# Side-chain replacements in a minibinder against a bulb-type lectin domain protein

The target is a bulb-type lectin domain-containing protein from Actinomycetes.

Target sequence: MKLRTFPFLAVATAVLAVGGTSAGAAQASVSAPDAARSSRAAEARPASDTLIHPRATLRKNQAWTSGNGRAILRLQQDGNLVLYKDNRPAWQAPGAYPNGDHAVMQEDGNFVLYDRGGRPLWASDTWRKGAYLAVQDDGNVVVYNKDRRPVWATNTGD

Starting binder: MKEEFKELEALLENMSKEERKEVLKEIIKVSGLSVDEFMREAIENMLDNKNLEILLEVYDELKKQ

Predicted structure:
Amino acid sequence: MKLRTFPFLAVATAVLAVGGTSAGAAQASVSAPDAARSSRAAEARPASDTLIHPRATLRKNQAWTSGNGRAILRLQQDGNLVLYKDNRPAWQAPGAYPNGDHAVMQEDGNFVLYDRGGRPLWASDTWRKGAYLAVQDDGNVVVYNKDRRPVWATNTGD
Amino acid sequence: MKEEFKELEALLENMSKEERKEVLKEIIKVSGLSVDEFMREAIENMLDNKNLEILLEVYDELKKQ
């Protein structure tokens, strides 16, 4: 119905209930969490694929998420590029872990994961064929050509 | 929401795996979110992969009940 945020006090209470460490690290009250959540009505996400056009770059700690939230393509702090479908890992880019740094939907049609030094680690191999990437409500991630026909996919769709 | 997950990471930093699992279960309980909703928020808001793996174990345990 509506999105909730767990307040700082609930987190501190959970630590005391488990009997863990002293709560010394909880000293900094960084923000007033009450003020930020009034605006978003707790509505269902509209269903739509998320389209990623050339030059778009996914960096560490970023994700591309389908409109209904079923597909989340996440470049992780550990360097792995992972697709989550329905909250479970469904695909990972071969060779990404541990060095993945940024992934680019390129103007040449290729979707490429690079390390920090710009060396390619993995690619969809869609050079001269691909036109855009879609993170889809059916759980698939697909590179399409200009005629909207798939030329590569994770093959994780329904 | 990212800031709240960063605070959670800091809270969990020096806990054992089993302690983290218990804390995560309690946080889900008091959050008012379903386990599915909480899991999605954690993934989208970049809960670090170490704690996300532990959360996936909690998720699987709660879904089997």

Every structure and binding outcome described here is predicted by computation, and none has been measured.

## Round 1: L56N

Binder L56, in helix 4, lightly brushes target N87 and P89. With asparagine here, the design ranks lower than its parent, the best design so far, which at this point is the starting binder. The variant has no reliably modelled placement, so a need for nonpolar bulk is only a guess.

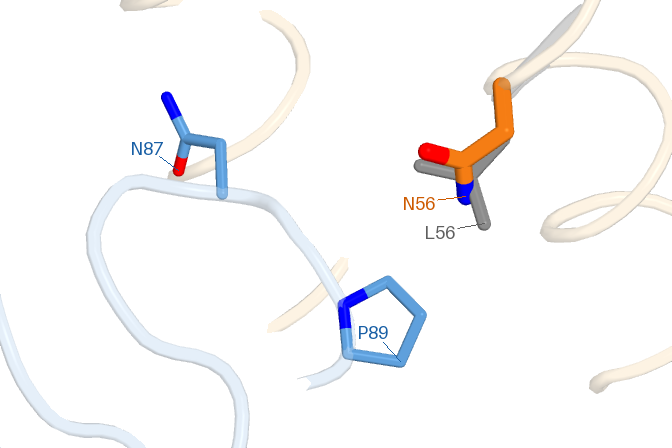
L56N overlaid on the parent's pose, with the old side chain in gray, the new one in orange, and target N87 and P89 in blue. Dashes in these pictures mark polar contacts in a single prediction; only those that persist from model to model count as bonds in the text.

## Round 2: I43V

In binder helix 3, I43 rests against target I72, Y84 and N87 and makes a backbone hydrogen bond to R74. Replacement with valine is predicted to diminish binding, and the complex becomes uncertain. Valine is only one carbon smaller, which suggests that the site needs isoleucine's full reach.

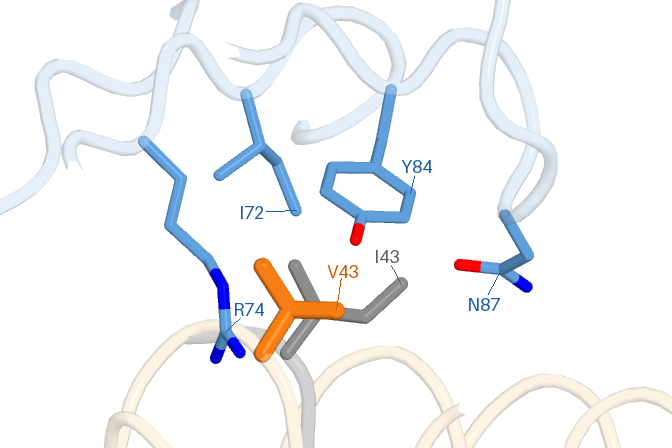
I43V overlaid on the parent's pose, beside target I72, R74, Y84 and N87.

## Round 3: L47I

Binder L47, in the loop before helix 4, forms a backbone hydrogen bond with target R74. Its isomer isoleucine gives a poorer predicted binder. No dependable pose emerges, though branching next to the backbone may strain the loop.

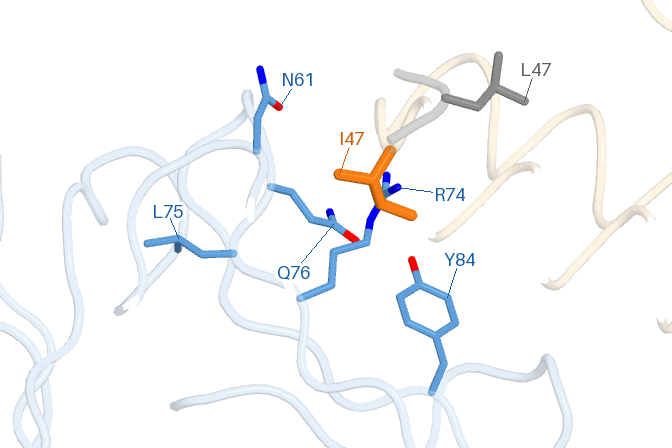
L47I on the parent's pose, near target N61, R74, Q76 and Y84.

## Round 4: E44M

Methionine replaces binder E44, a helix 3 residue that forms a salt bridge with target R45 and lies against T65. Predicted affinity is essentially unchanged, and the parent stays. The binder repositions, with M44 against target I72, and binder E4 leaves target F6. The new nonpolar contact, along with binder R40 moving away from the like charge of target R45, may offset the lost salt bridge.

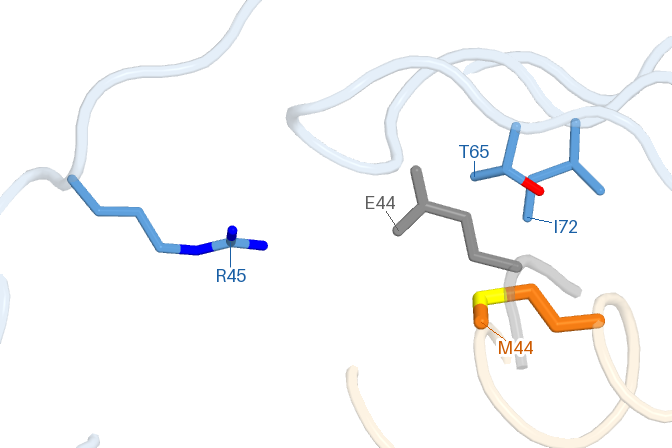
E44M with target R45, T65 and I72.

## Round 5: L47Q

Binder loop residue L47, with its backbone hydrogen bond to target R74, becomes glutamine. The variant ranks higher and becomes the parent.

In an adjusted pose, Q47 lies against target N61, while binder M46 leaves N61 and takes over the backbone bond to R74. Binder E4 and F5 both lose target F6. Given the isoleucine result, this loop position may prefer a flexible, polar side chain beside the target's asparagine.

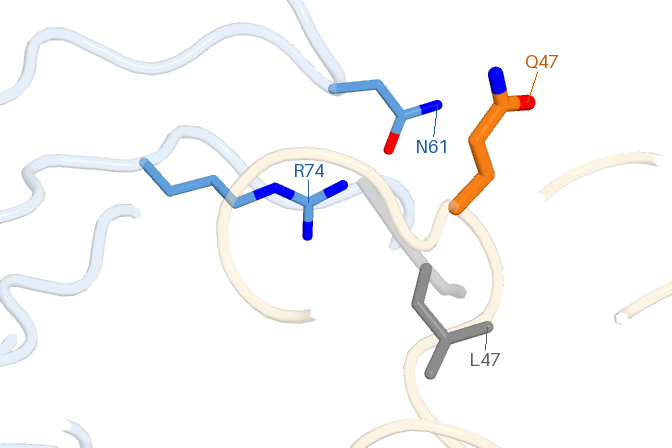
L47Q with target N61 and R74, the previous binder overlaid on the new pose.

## Round 6: I43D

Aspartate replaces binder I43, which nestles among target I72, Y84 and N87. Predicted affinity is far lower, and the binder cannot be placed with confidence. A short, charged side chain is costly to strip of water and probably cannot cover this largely nonpolar patch.

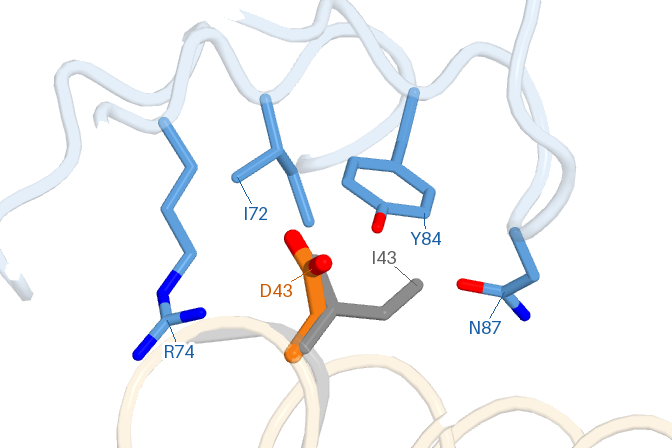
I43D on the parent's pose, among target I72, R74, Y84 and N87.

## Round 7: Y59L

Binder Y59, in helix 4, leans on target N87 and R88. Leucine here makes a much poorer predicted binder. There is no trustworthy pose to inspect, but hydrophobicity alone seems insufficient. Tyrosine's flat ring can lie along amide and guanidinium groups, and its hydroxyl can form hydrogen bonds, whereas leucine has neither feature.

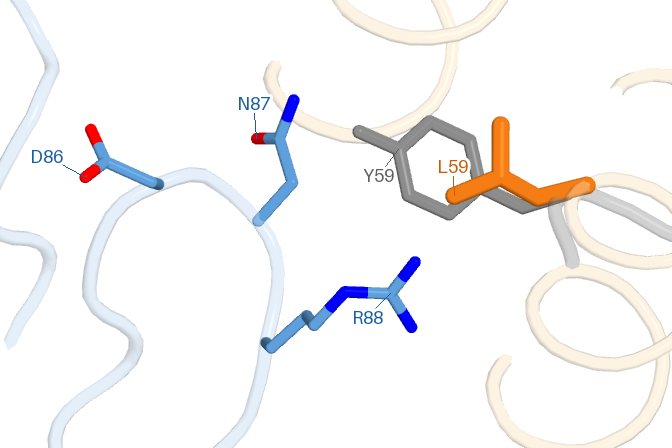
Y59L on the parent's pose, beside target D86, N87 and R88.

## Round 8: K2E

This replacement reverses the charge of binder K2, a helix 1 residue that hydrogen-bonds to the backbone of target N61. The design ranks about level with the parent and is not kept. E2 finds no lasting partner, while the binder moves and its E44 gains a backbone hydrogen bond to target R74. The lysine's bond appears dispensable, or the new one compensates.

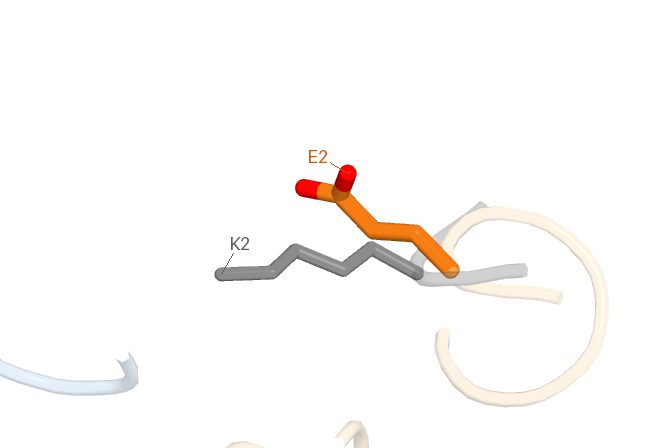
K2E with the previous binder overlaid on the new pose and no target residue near enough to draw.

## Round 9: N49Q

Early in binder helix 4, N49 contacts target Q76 and D78 and hydrogen-bonds to D78. Lengthening it to glutamine is predicted to boost binding, and the replacement is carried forward.

Q49 keeps both neighbours but directs its hydrogen bond to Q76. As the binder resettles, its E44 gains a backbone bond to target R74, its L52 meets target Y84, and its Y59 hydrogen-bonds to target N87. The benefit may come from this wider reseating.

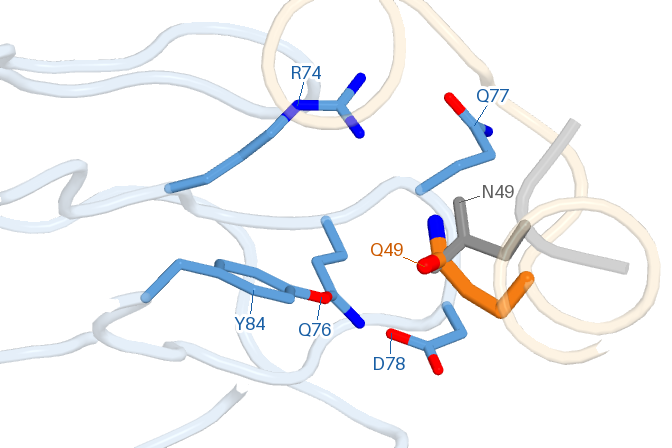
N49Q with target R74, Q76, D78 and Y84.

## Round 10: Q49I

Isoleucine now replaces binder Q49, removing the amide that hydrogen-bonds to target Q76 beside D78. Predicted affinity is higher, making this the new parent. The binder moves, and I49 sits against both target residues without the hydrogen bond. Across asparagine, glutamine and isoleucine, covering this surface seems to matter more than polar pairing, perhaps because water competes for exposed hydrogen bonds.

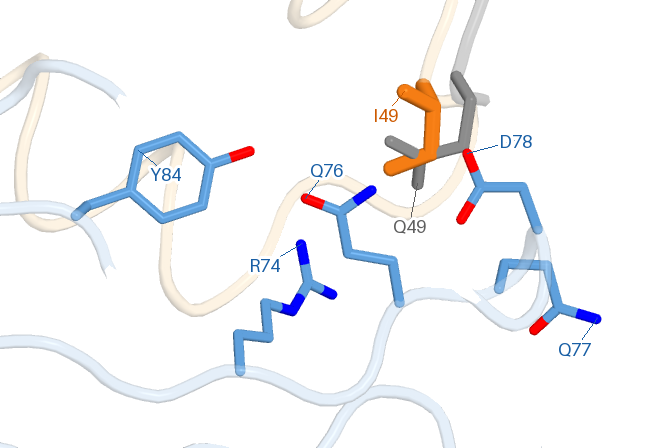
Q49I beside target R74, Q76, D78 and Y84.

## Round 11: L56E

In the current parent, binder L56 rests on target P89. A glutamate at this position ranks lower. The pose changes, and E56 only grazes target Y84 and P89. A carboxylate is probably a poor match for these rings, consistent with the earlier asparagine result.

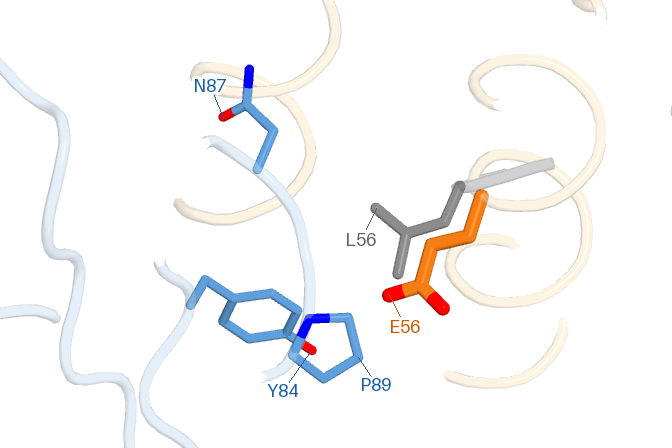
L56E with target Y84, N87 and P89.

## Round 12: L52V

Binder L52, in helix 4, makes only glancing contact with target R74 and Y84. Shortening it to valine is predicted to diminish binding sharply. V52 just reaches Y84, and in the altered pose binder Y59 loses its hydrogen bond to target N87, although binder L8 picks up target F8. Leucine may help seat helix 4, so sparse contact does not mean a position is free to change.

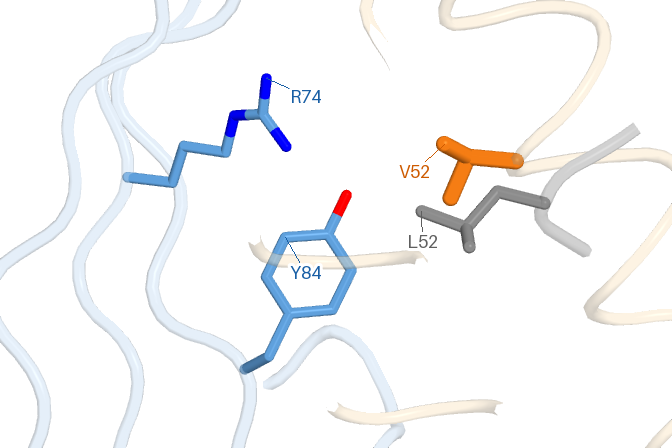
L52V with target R74 and Y84.

## Round 13: D36Q

Glutamine replaces binder D36, which makes a backbone hydrogen bond from helix 3 to target N87. The result is a poorer predicted binder. That bond survives, but the binder moves and its Y59 no longer hydrogen-bonds to N87. The local contacts do not explain the decline; aspartate may stabilize the start of the helix.

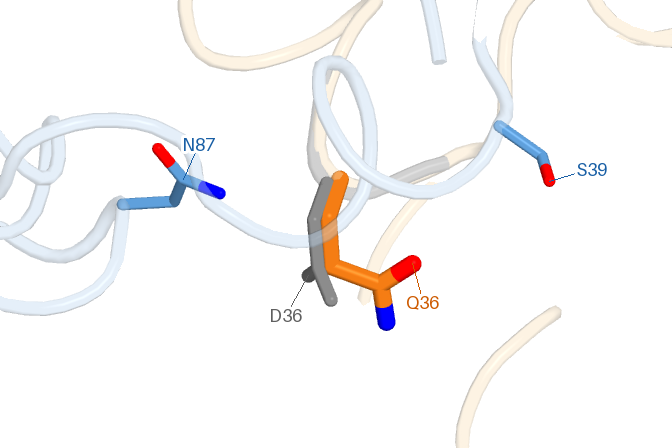
D36Q with target S39 and N87.

## Round 14: V30E and E44I

Two replacements arrive together. Binder V30, in helix 2 against target V11, becomes glutamate. Binder E44, now hydrogen-bonded to target T65 and touching I72, becomes isoleucine. The pair gives a better predicted binder, and both pass into the parent.

In the new pose, E30 merely skims target F8. I44 gives up the T65 bond, lies against target I72 and has a backbone bond to R74. A nonpolar neighbour plausibly suits I72, but methionine here brought no gain in an earlier parent, and neither replacement can be credited alone.

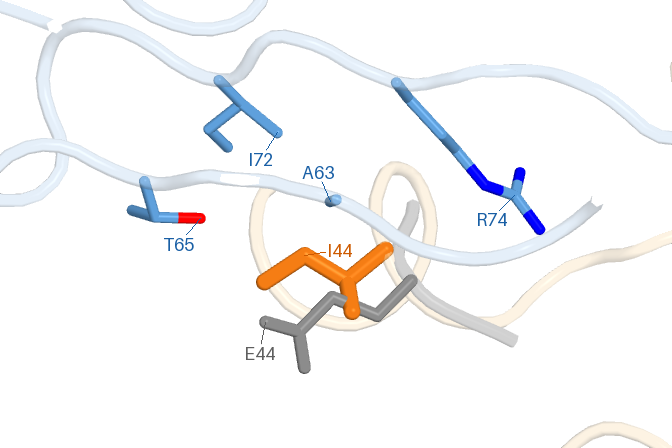
E44I with target A63, T65, I72 and R74.

## Round 15: E22D

Binder E22, in helix 2, has no persistent contact with the target in this parent. With aspartate, predicted affinity is much the same, and the parent is retained. D22 is equally unengaged, so shortening the side chain while keeping its charge probably goes unfelt at the interface.

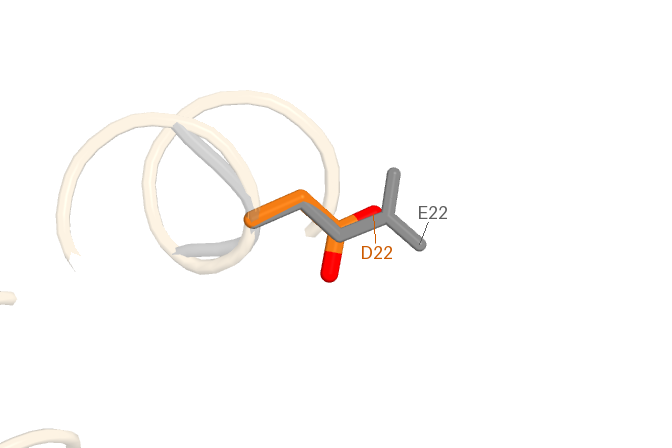
E22D with the previous binder overlaid on the new pose and no target residue within drawing range.

## Round 16: S31L

Leucine replaces binder S31, a helix 2 residue at the fringe of target F8. The variant ranks below the parent. L31 makes no stable contact, and in the displaced binder Y59 loses both its hydrogen bond to target N87 and its contact with R88. The extra bulk may disturb how the binder's helices fit together.

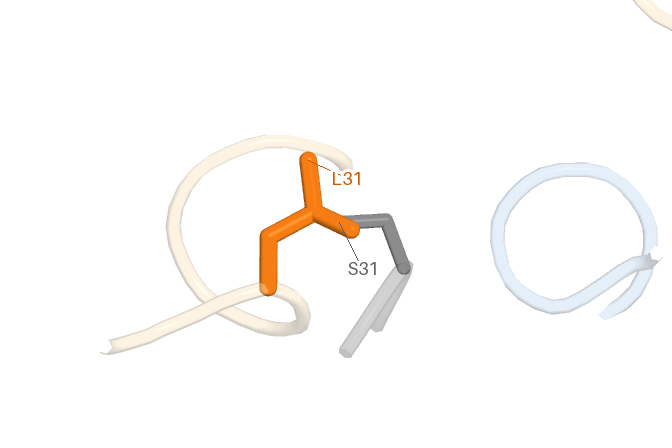
S31L with the previous binder overlaid on the new pose and no target residue close enough to show.

## Round 17: L56V

Binder L56, now in faint contact with target N87 and P89, becomes valine. Predicted affinity is lower. The binder sits differently, and V56 has no consistent target contact. Together with asparagine and glutamate, this suggests that the position needs leucine's length as well as its nonpolar character.

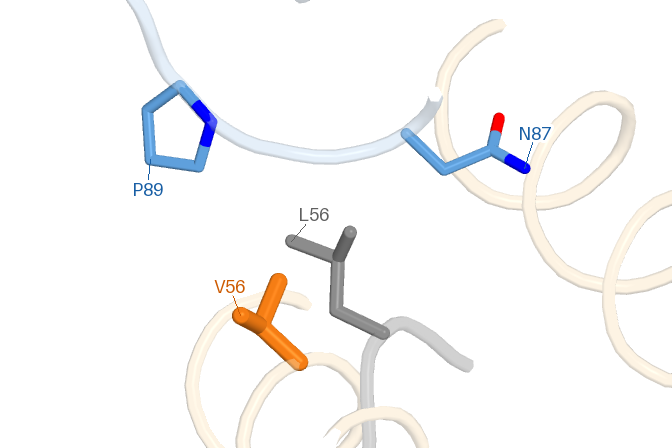
L56V with target N87 and P89.

## Round 18: I43Y

Tyrosine takes the place of binder I43 against target I72, Y84 and N87. This design ranks far lower, and no convincing complex is predicted. The ring is probably too large for a site where smaller valine and charged aspartate also fare poorly.

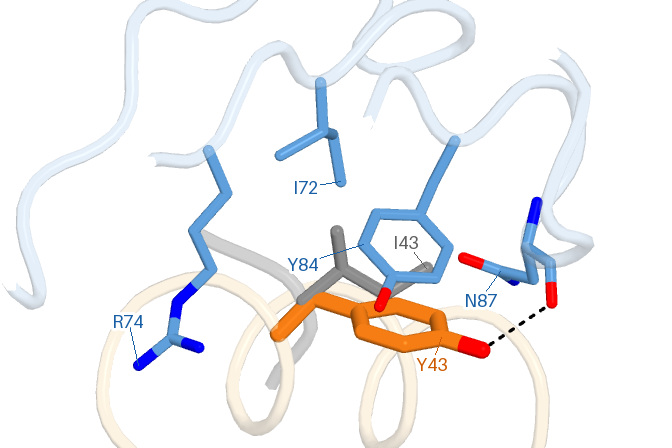
I43Y on the parent's pose, with target I72, R74, Y84 and N87.

## The resulting design: V30E, E44I, L47Q and N49I

The best design comes from round 14. It ranks far higher than the starting binder, and its interface is predicted with confidence.

Final binder: MKEEFKELEALLENMSKEERKEVLKEIIKESGLSVDEFMREAIINMQDIKNLEILLEVYDELKKQ

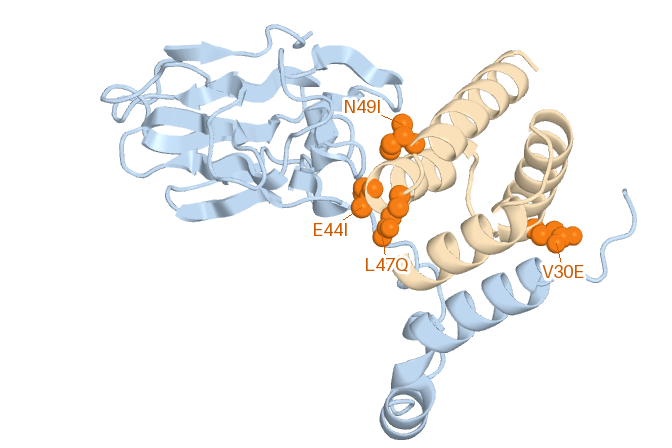
The whole final complex, with the target in pale blue, the binder in pale orange, and the side chains changed by V30E, E44I, L47Q and N49I as orange spheres.

## What this target wants from a binder

The predictions favor a closely fitted isoleucine at binder position 43, against target I72, Y84 and N87. Binder I44 adjoins this patch, although its support comes only in combination with E30. Target R74 takes backbone hydrogen bonds from binder I43, I44 and M46, so the shape of this stretch probably matters. Just beyond it, glutamine is favored at binder position 47, beside target N61, and isoleucine at 49, over target Q76 and D78.

Around target N87 and R88, the models prefer binder Y59 and D36, while binder D60 adds a salt bridge to R88 that no replacement tests. Leucine is favored at binder positions 52 and 56 despite their light contacts.

The predictions argue against shrinking, charging or enlarging binder position 43, putting isoleucine at 47, trading the ring at 59 for leucine, shortening 52 or 56, and making 56 polar. They also disfavor leucine at 31 and glutamine at 36, both of which appear to disturb the modelled contacts of binder Y59 from a distance.